# Mutating a nanobody against a bacterial polyketide cyclase

The target is a bacterial polyketide cyclase, or possibly one domain of it: MSIANTWGTSPEERRLSYPCDRLIAHPADSLYRGVTIDASPQTVFRWLCQMGVAPYSYDWIDNCGRKSPRALTPGLEDLVVGQDVMEIFQLADFAYDQHLTLRIKANSRAQRLFGDIAVSYLIVAKGARSCRLLVKLVVQPPPGVWGKLTRSLLPWGDLIMMRRQLLNFKQLAERRGIEGHSHLG

The binder starts as this nanobody, with each chain numbered sequentially as shown: QVQLQESGGGLVQAGGSLRLSCTVSGRIAEYYTMGWFRQAAGKGREFVAAMFWALGGTYHTDSVKGRFTISKDSAKNTMYLQMNSLKPEDTAVYYCAHNRRLIEDFSESMFDNWGQGTQVTVSS

In silico complex, binder last:
Amino acid sequence: MSIANTWGTSPEERRLSYPCDRLIAHPADSLYRGVTIDASPQTVFRWLCQMGVAPYSYDWIDNCGRKSPRALTPGLEDLVVGQDVMEIFQLADFAYDQHLTLRIKANSRAQRLFGDIAVSYLIVAKGARSCRLLVKLVVQPPPGVWGKLTRSLLPWGDLIMMRRQLLNFKQLAERRGIEGHSHLG
Amino acid sequence: QVQLQESGGGLVQAGGSLRLSCTVSGRIAEYYTMGWFRQAAGKGREFVAAMFWALGGTYHTDSVKGRFTISKDSAKNTMYLQMNSLKPEDTAVYYCAHNRRLIEDFSESMFDNWGQGTQVTVSS
Repeated sequence: MSIANTWGTSPEERRLSYPCDRLIAHPADSLYRGVTIDASPQTVFRWLCQMGVAPYSYDWIDNCGRKSPRALTPGLEDLVVGQDVMEIFQLADFAYDQHLTLRIKANSRAQRLFGDIAVSYLIVAKGARSCRLLVKLVVQPPPGVWGKLTRSLLPWGDLIMMRRQLLNFKQLAERRGIEGHSHLG
Repeated sequence: QVQLQESGGGLVQAGGSLRLSCTVSGRIAEYYTMGWFRQAAGKGREFVAAMFWALGGTYHTDSVKGRFTISKDSAKNTMYLQMNSLKPEDTAVYYCAHNRRLIEDFSESMFDNWGQGTQVTVSS
């Protein structure tokens, strides 16, 4: 398995059953990402909810040059299944402080281009102030030659963008005393 | 909140097998951690095995690896500990434990709810 498929995860973490596994029955590929974040599961989950307003990867590539907010945006923790996330996804399922699971929008240009994709962000506590943030993507690429090309390139493209996203969430969640505690009910 | 009921303990000869059960009732989230601990006479409670309920991950302490297997029956909300090749040093009160979060820190303090325990005695 290449690092594009497994970045930052252990074999044990890759053997877990992720919520996204229930969404795509026969995926062609599974991609795994993981980082350790020295923050509580609750803090990490609040930053995951921020995907409702920005992707937190490379803003000049996937956010039209707009900056992803460095403070928590009020109201994003009021989750509704079906809400838009990061332009091309919808929220498919969640459990507070434990996971967010996304599915690429059905019948969208993104789905025709990249295929069917489900993504689970999973939080596993390692202690009171430390956790593993794990991500699994399950992918069913589009048929034909385009699908073969997508299957070869998507793991690397996703690694580039998602590694930045996860490191940004790590940096933001590990901040103490100022921005990480700011939100309104 | 969550209530735990253990069963299946007893007396067995060395080399024998037992299966412990822990039935979970009350308000149960989908993603939680279940564990087995044991306490030998005069000792503190020690971790034996754990599992993530929905995720399927299992963990065992080194001294029981290959001999004990943690499993579940989701329809009955019951966790099991299959104990094979039992040794006299496995003699202890075995406790079922629950945490409402996914945790990989299996220290006693990380678990919220506990059963009353079931005695396992392994004779030589």

Every structure and binding effect described here is a computational prediction, not a measurement.

1. Binder residues E30 (CDR1) and R101 (CDR3) form salt bridges with target R22 and D97, respectively, and E30 also lies near the like-charged target D93. What verdict describes the predicted effect of E30->S with R101->Y on binding? Decline, and a large one. The mutant has no reliable pose, perhaps because nothing makes up for the lost salt bridges. The starting design stays.

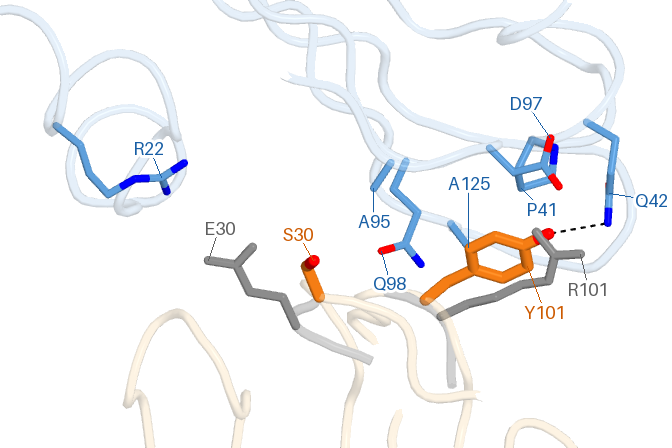
Binder mutations R101->Y and E30->S, with old side chains in gray, new ones in orange, and target residues including R22, P41, D97 and A125 in blue. The close-ups each come from a single predicted structure, whose polar contacts are dashed; only those that persist from model to model count as bonds in the text.

2. Binder E104 (CDR3) forms a salt bridge with target K126, touches V124 and shares a backbone hydrogen bond with A125, but sits near the negative E13. Would a mutant combining E30->S, R101->Y and E104->L outcompete the starting design? Yes, it is predicted to, by a wide margin, and it becomes the best design so far. The pose shifts: L104 lies against target E12, L16 and V124, Y101 meets target P41 and A125, and S30 has no lasting contact. Only E104->L separates this from mutant 1, so it makes the difference here, probably by replacing charge repulsion with nonpolar packing. All three mutations carry forward.

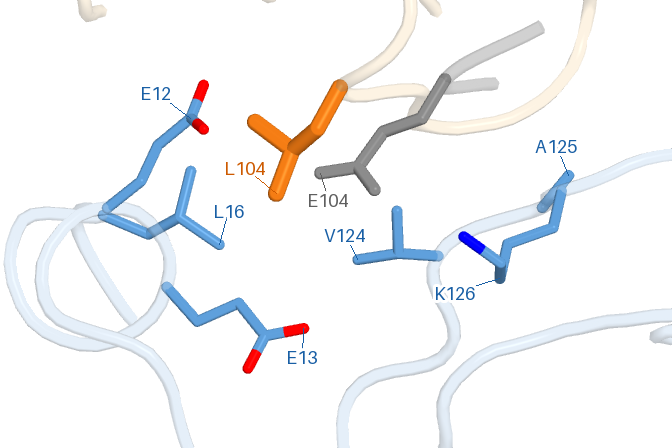
Binder mutation E104->L with target E12, E13, L16, V124, A125 and K126.

3. In the binder's CDR3, R100 pairs with target D97, while Y101 rests on target P41 and A125. How would R100->K with Y101->T affect complex formation? It is predicted to be strongly disfavored, so neither mutation is kept. No dependable pose emerges. Lysine preserves the charge but has fewer ways to hydrogen-bond, and threonine offers much less surface than tyrosine, so either could be responsible.

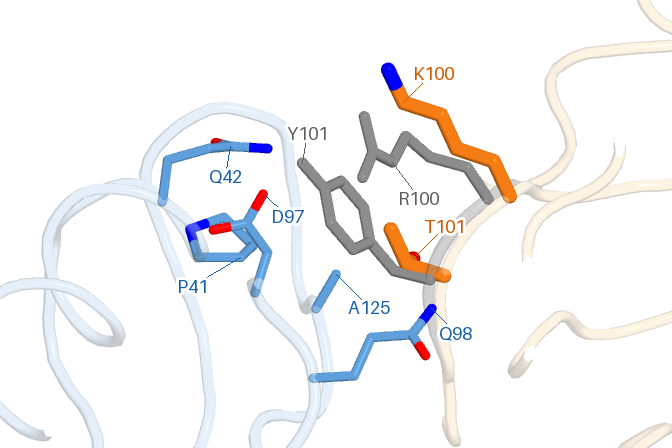
Binder mutations Y101->T and R100->K with target P41, Q42, D97, Q98 and A125.

4. Binder Y31 (CDR1) touches target A95 and Q98, binder L55 (CDR2) touches target P19 and L122, and binder L102 (CDR3) touches target L122 and V124. Does a mutant with Y31->T, L55->V and L102->I gain or lose affinity? It loses a great deal of predicted affinity and is set aside. T31 hydrogen-bonds to target Q98, V55 reaches target P19, R22 and H99, and I102 keeps leucine's contacts while adding target Q98. Elsewhere, however, binder F52, I103 and M110 lose packing, which suggests that the combination disturbs the wider fit.

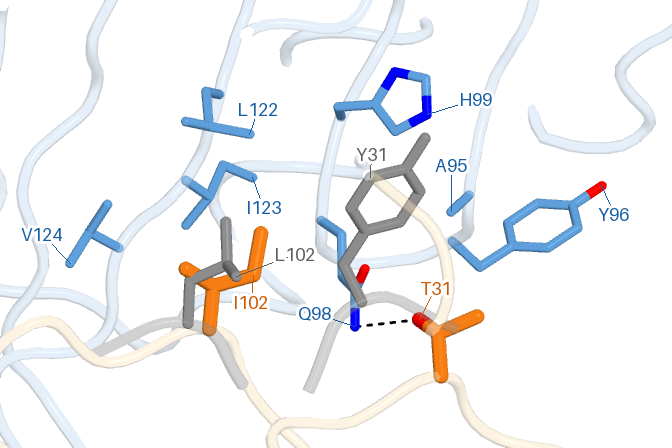
Binder mutations L102->I and Y31->T with target residues including A95, Q98, L122 and V124.

5. Binder R100 still pairs with target D97, Y101 covers target P41 and A125, and L102 meets target L122 and V124. Would R100->K, Y101->H and L102->F together compromise the binder's hold? Yes, the predicted hold is much weaker, and the mutant is dropped. H101 and F102 keep the same partners, while K100 trades the salt bridge for a backbone hydrogen bond with target Q98. That trade may cost something, as may a poorer fit of the new rings, but the effects cannot be separated.

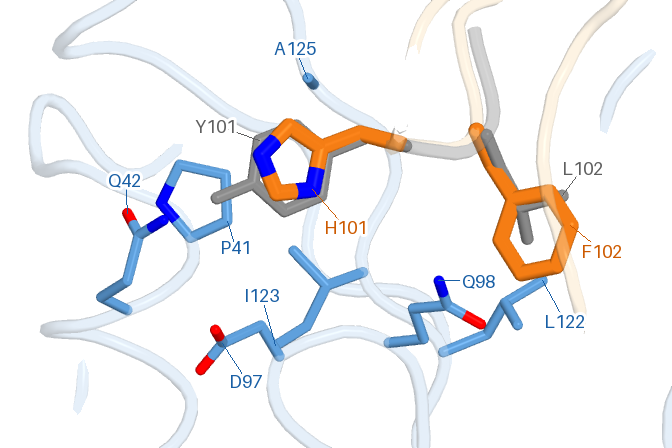
Binder mutations L102->F and Y101->H with target residues including P41, L122 and A125.

6. Binder Y31 lies against target A95 and Q98, and binder L102 against target L122 and V124, with its backbone bonded to that of target A125. What is expected for binding after Y31->R and L102->W? Decline, a steep one, so the best design so far stands. The mutant cannot be placed on the target with confidence. Tryptophan may be too bulky beside the target's strand, and arginine may be a poor substitute for the tyrosine ring.

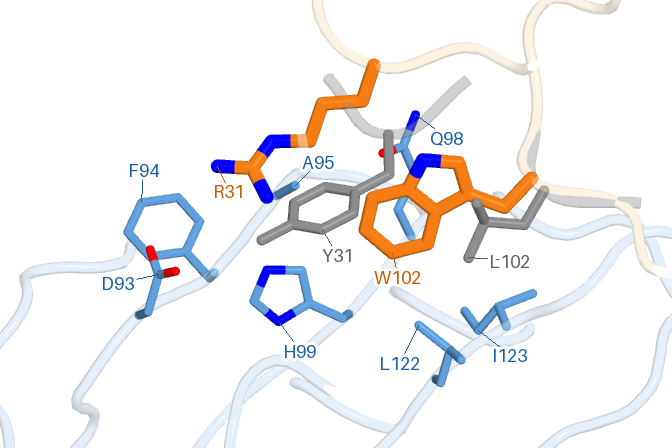
Binder mutations L102->W and Y31->R with target residues including A95, Q98, H99 and L122.

7. The side chain of binder L102 spans target L122 and V124. Would a mutant with L102->V alone outcompete the best design so far? Yes, the prediction is that it would, and V102 carries forward. Valine gives up target L122 but retains V124 and the backbone hydrogen bond with A125, while binder L104 gains contact with target E13. A short, beta-branched side chain favors an extended backbone and may let CDR3 settle more comfortably along the target's strand.

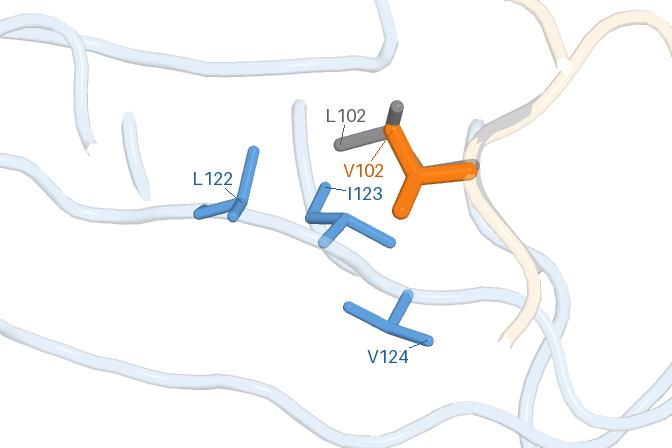
Binder mutation L102->V with target L122, I123 and V124.

8. Binder F52 (CDR2) rests on target L16. What would F52->L do to complex formation? It is predicted to leave it essentially unaffected, so mutant 7 remains the best design so far. L52 only grazes target L16, and binder L104 loses contact with target E12. The aromatic ring apparently contributes little that leucine cannot supply.

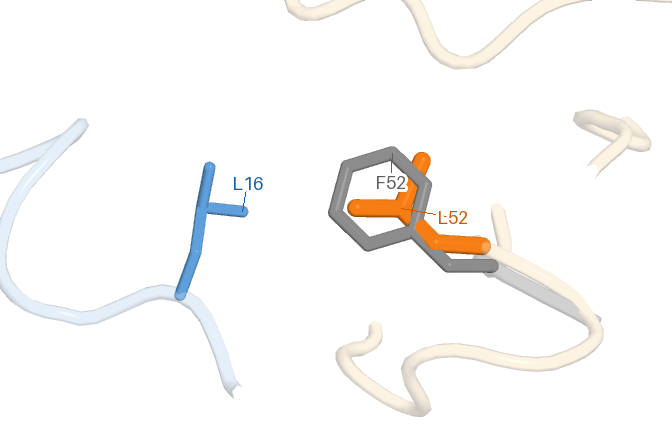
Binder mutation F52->L with target L16.

9. Binder L55 now touches target P19 and makes a backbone hydrogen bond with target S17. Does L55->M gain or lose affinity? It loses predicted affinity, and leucine stays. M55 lies against target L16, S17 and L122, but the hydrogen bond and the P19 contact are gone. Packing by the longer, more flexible methionine probably fails to repay those losses.

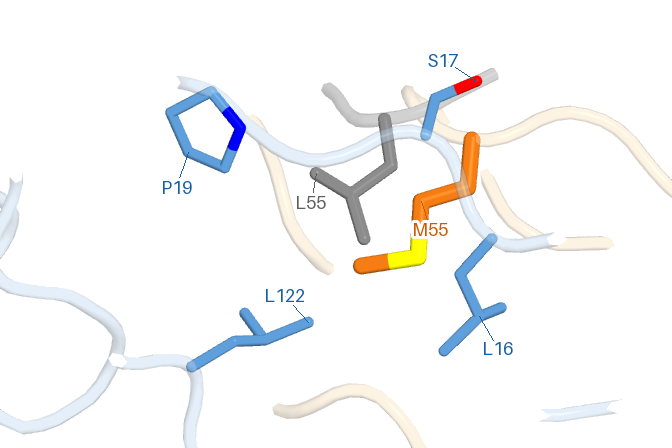
Binder mutation L55->M with target L16, S17, P19 and L122.

10. Binder Y31 now nestles among target P19, A95, Q98 and H99, with hydrogen bonds to Q98 and H99. In the binder's CDR2, L55 contacts target S17 and P19, and Y59 just brushes target E12 and L16. Would Y31->T, L55->K and Y59->W loosen the binder's hold? Yes, severely in the prediction, and none is kept. T31 makes no stable contact, K55 retains target P19 but brings a positive charge near target R22, and W59 remains peripheral. Binder L104 also loses target E12 and E13. The missing tyrosine ring and the charge repulsion are both plausible causes.

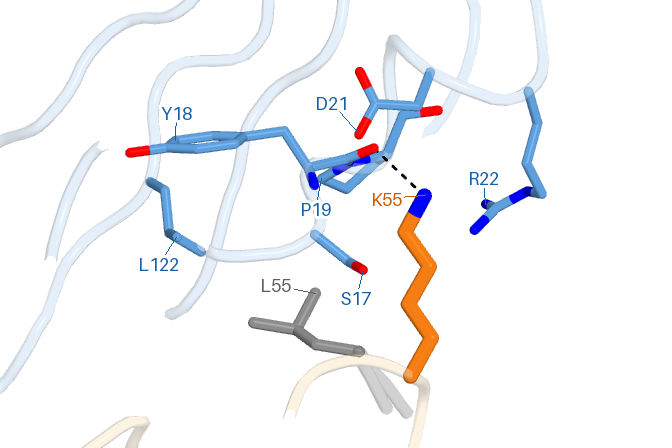
Binder mutation L55->K with target residues including S17, P19 and R22.

11. Binder L55 contacts target S17 and P19, binder Y101 covers target P41 and A125 and hydrogen-bonds to Q42, and binder L104 touches target E12, E13, L16 and V124. Which word sums up the predicted binding consequence of L55->A, Y101->S and L104->R? Decline, and by a long way, so the mutant is discarded. No trustworthy pose is found. Shrinking two side chains and putting a charge on the third probably removes too much nonpolar packing, even though arginine could in principle pair with the target's nearby glutamates.

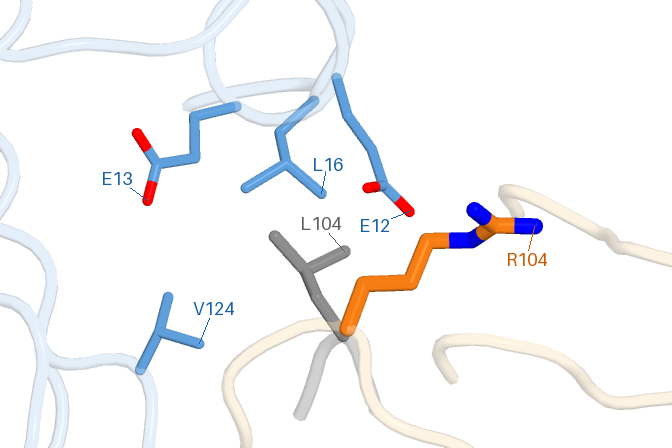
Binder mutation L104->R, laid onto the earlier design's pose, with target E12, E13, L16 and V124.

12. In the binder's CDR2, F52 touches target L16, while G57 has no consistent partner. Would a mutant with F52->L and G57->N outcompete the best design so far? Yes, it is expected to, and both mutations carry forward. N57 hydrogen-bonds to the backbone of target R15 and S17 and leans on target L16, which L52 only skims. Since F52->L alone is neutral in mutant 8, the gain most likely comes from the asparagine amide engaging the target's backbone.

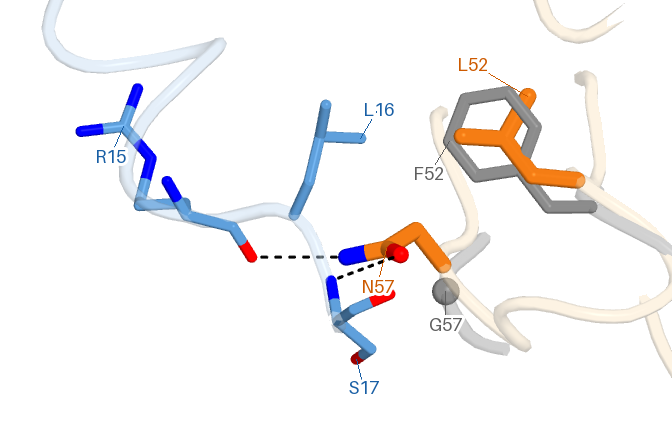
Binder mutations G57->N and F52->L with target R15, L16 and S17.

13. Binder N57 bonds to the backbone of target R15 and S17 and touches target L16. What outcome does N57->L have for complex formation? It is predicted to be heavily disfavored, so asparagine stays. L57 still touches target L16, but its side chain cannot form hydrogen bonds. Because the two residues are similar in size, the polar bonds appear to be what makes this position valuable.

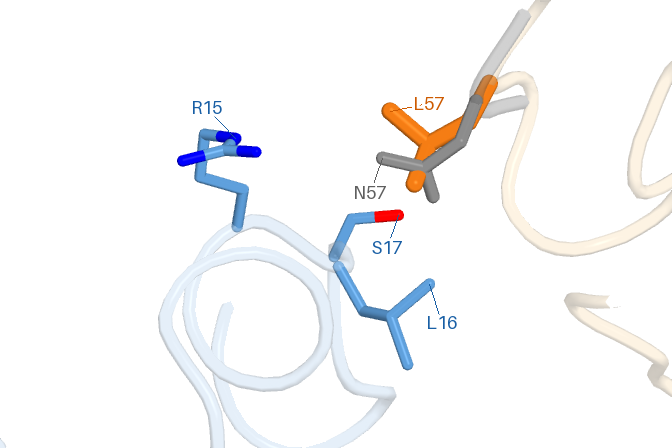
Binder mutation N57->L with target R15, L16 and S17.

14. Binder Y101 engages target P41, Q42 and A125, and binder L104 sits against target E13, L16 and V124. Is affinity gained or lost with Y101->N and L104->F? Computed affinity falls sharply, and neither mutation is adopted. N101 retains only target A125, while F104 touches target E12 and L16 but no longer E13 or V124. Asparagine may be too short and phenylalanine the wrong shape, though their shares of the loss are unknown.

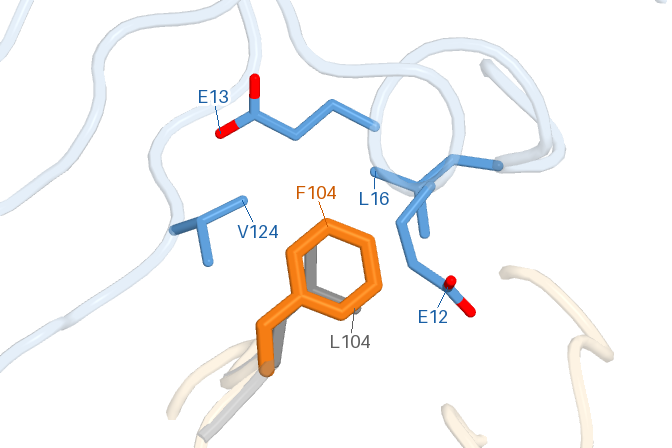
Binder mutation L104->F with target E12, E13, L16 and V124.

15. Binder Y31 contacts target P19, A95, Q98 and H99, whereas binder L52 scarcely reaches target L16. Would Y31->R with L52->I compromise the binder's hold? Yes, the modelled hold weakens, and the mutant is not kept. R31 finds no steady partner, I52 is as marginal as leucine, and binder R100 loses its backbone hydrogen bond with target Q98. Binder L55 and V102 gain some packing, but seemingly too little to offset the lost contacts.

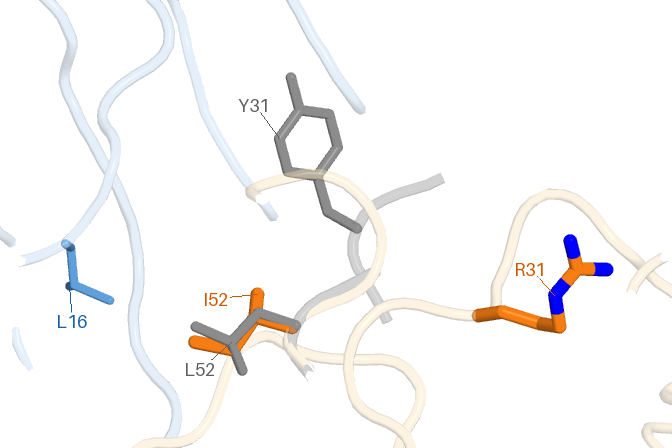
Binder mutations Y31->R and L52->I, with the old binder laid onto the new pose and target L16 drawn.

The best design overall is mutant 12, which carries E30->S, F52->L, G57->N, R101->Y, L102->V and E104->L. Its interface is modelled with confidence, and it is predicted to bind far better than the starting design.

Its sequence is: QVQLQESGGGLVQAGGSLRLSCTVSGRIASYYTMGWFRQAAGKGREFVAAMLWALGNTYHTDSVKGRFTISKDSAKNTMYLQMNSLKPEDTAVYYCAHNRYVILDFSESMFDNWGQGTQVTVSS

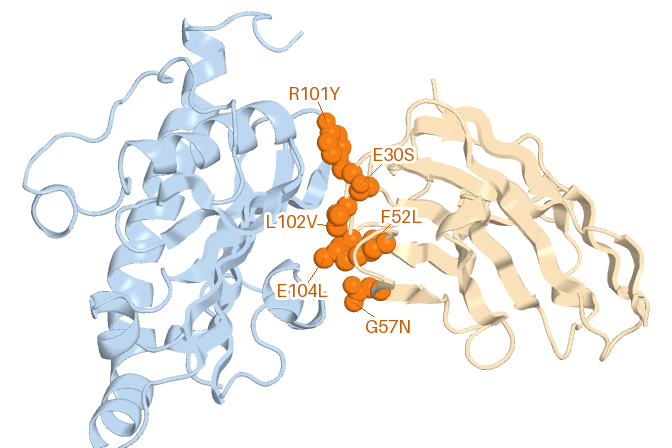
The whole final complex, with the target in pale blue, the binder in pale orange, and side chains that differ from the start as orange spheres.

The predictions favor a binder whose CDR3 lies along the target strand around V124 and A125. On the binder, this means a compact valine at 102, with its backbone bonded to target A125, and leucine in place of glutamate at 104, facing target E13, L16 and V124. In CDR2, they favor asparagine at 57 to hydrogen-bond with the target's backbone, and leucine over methionine at 55. Position 52 accepts either phenylalanine or leucine.

Binder tyrosines at 31 and 101 combine ring packing with hydrogen bonds and appear worth keeping, as does R100, although the evidence for each comes from mutants with several changes. Binder I103 and M110 add packing against target A125 and K126.

The predictions argue against a negative charge at binder position 104 and a nonpolar replacement at 57. Less certainly, because the mutations come in combinations, they also discourage aromatic bulk at 102, phenylalanine or arginine at 104, a positive charge at 55, and giving up either tyrosine.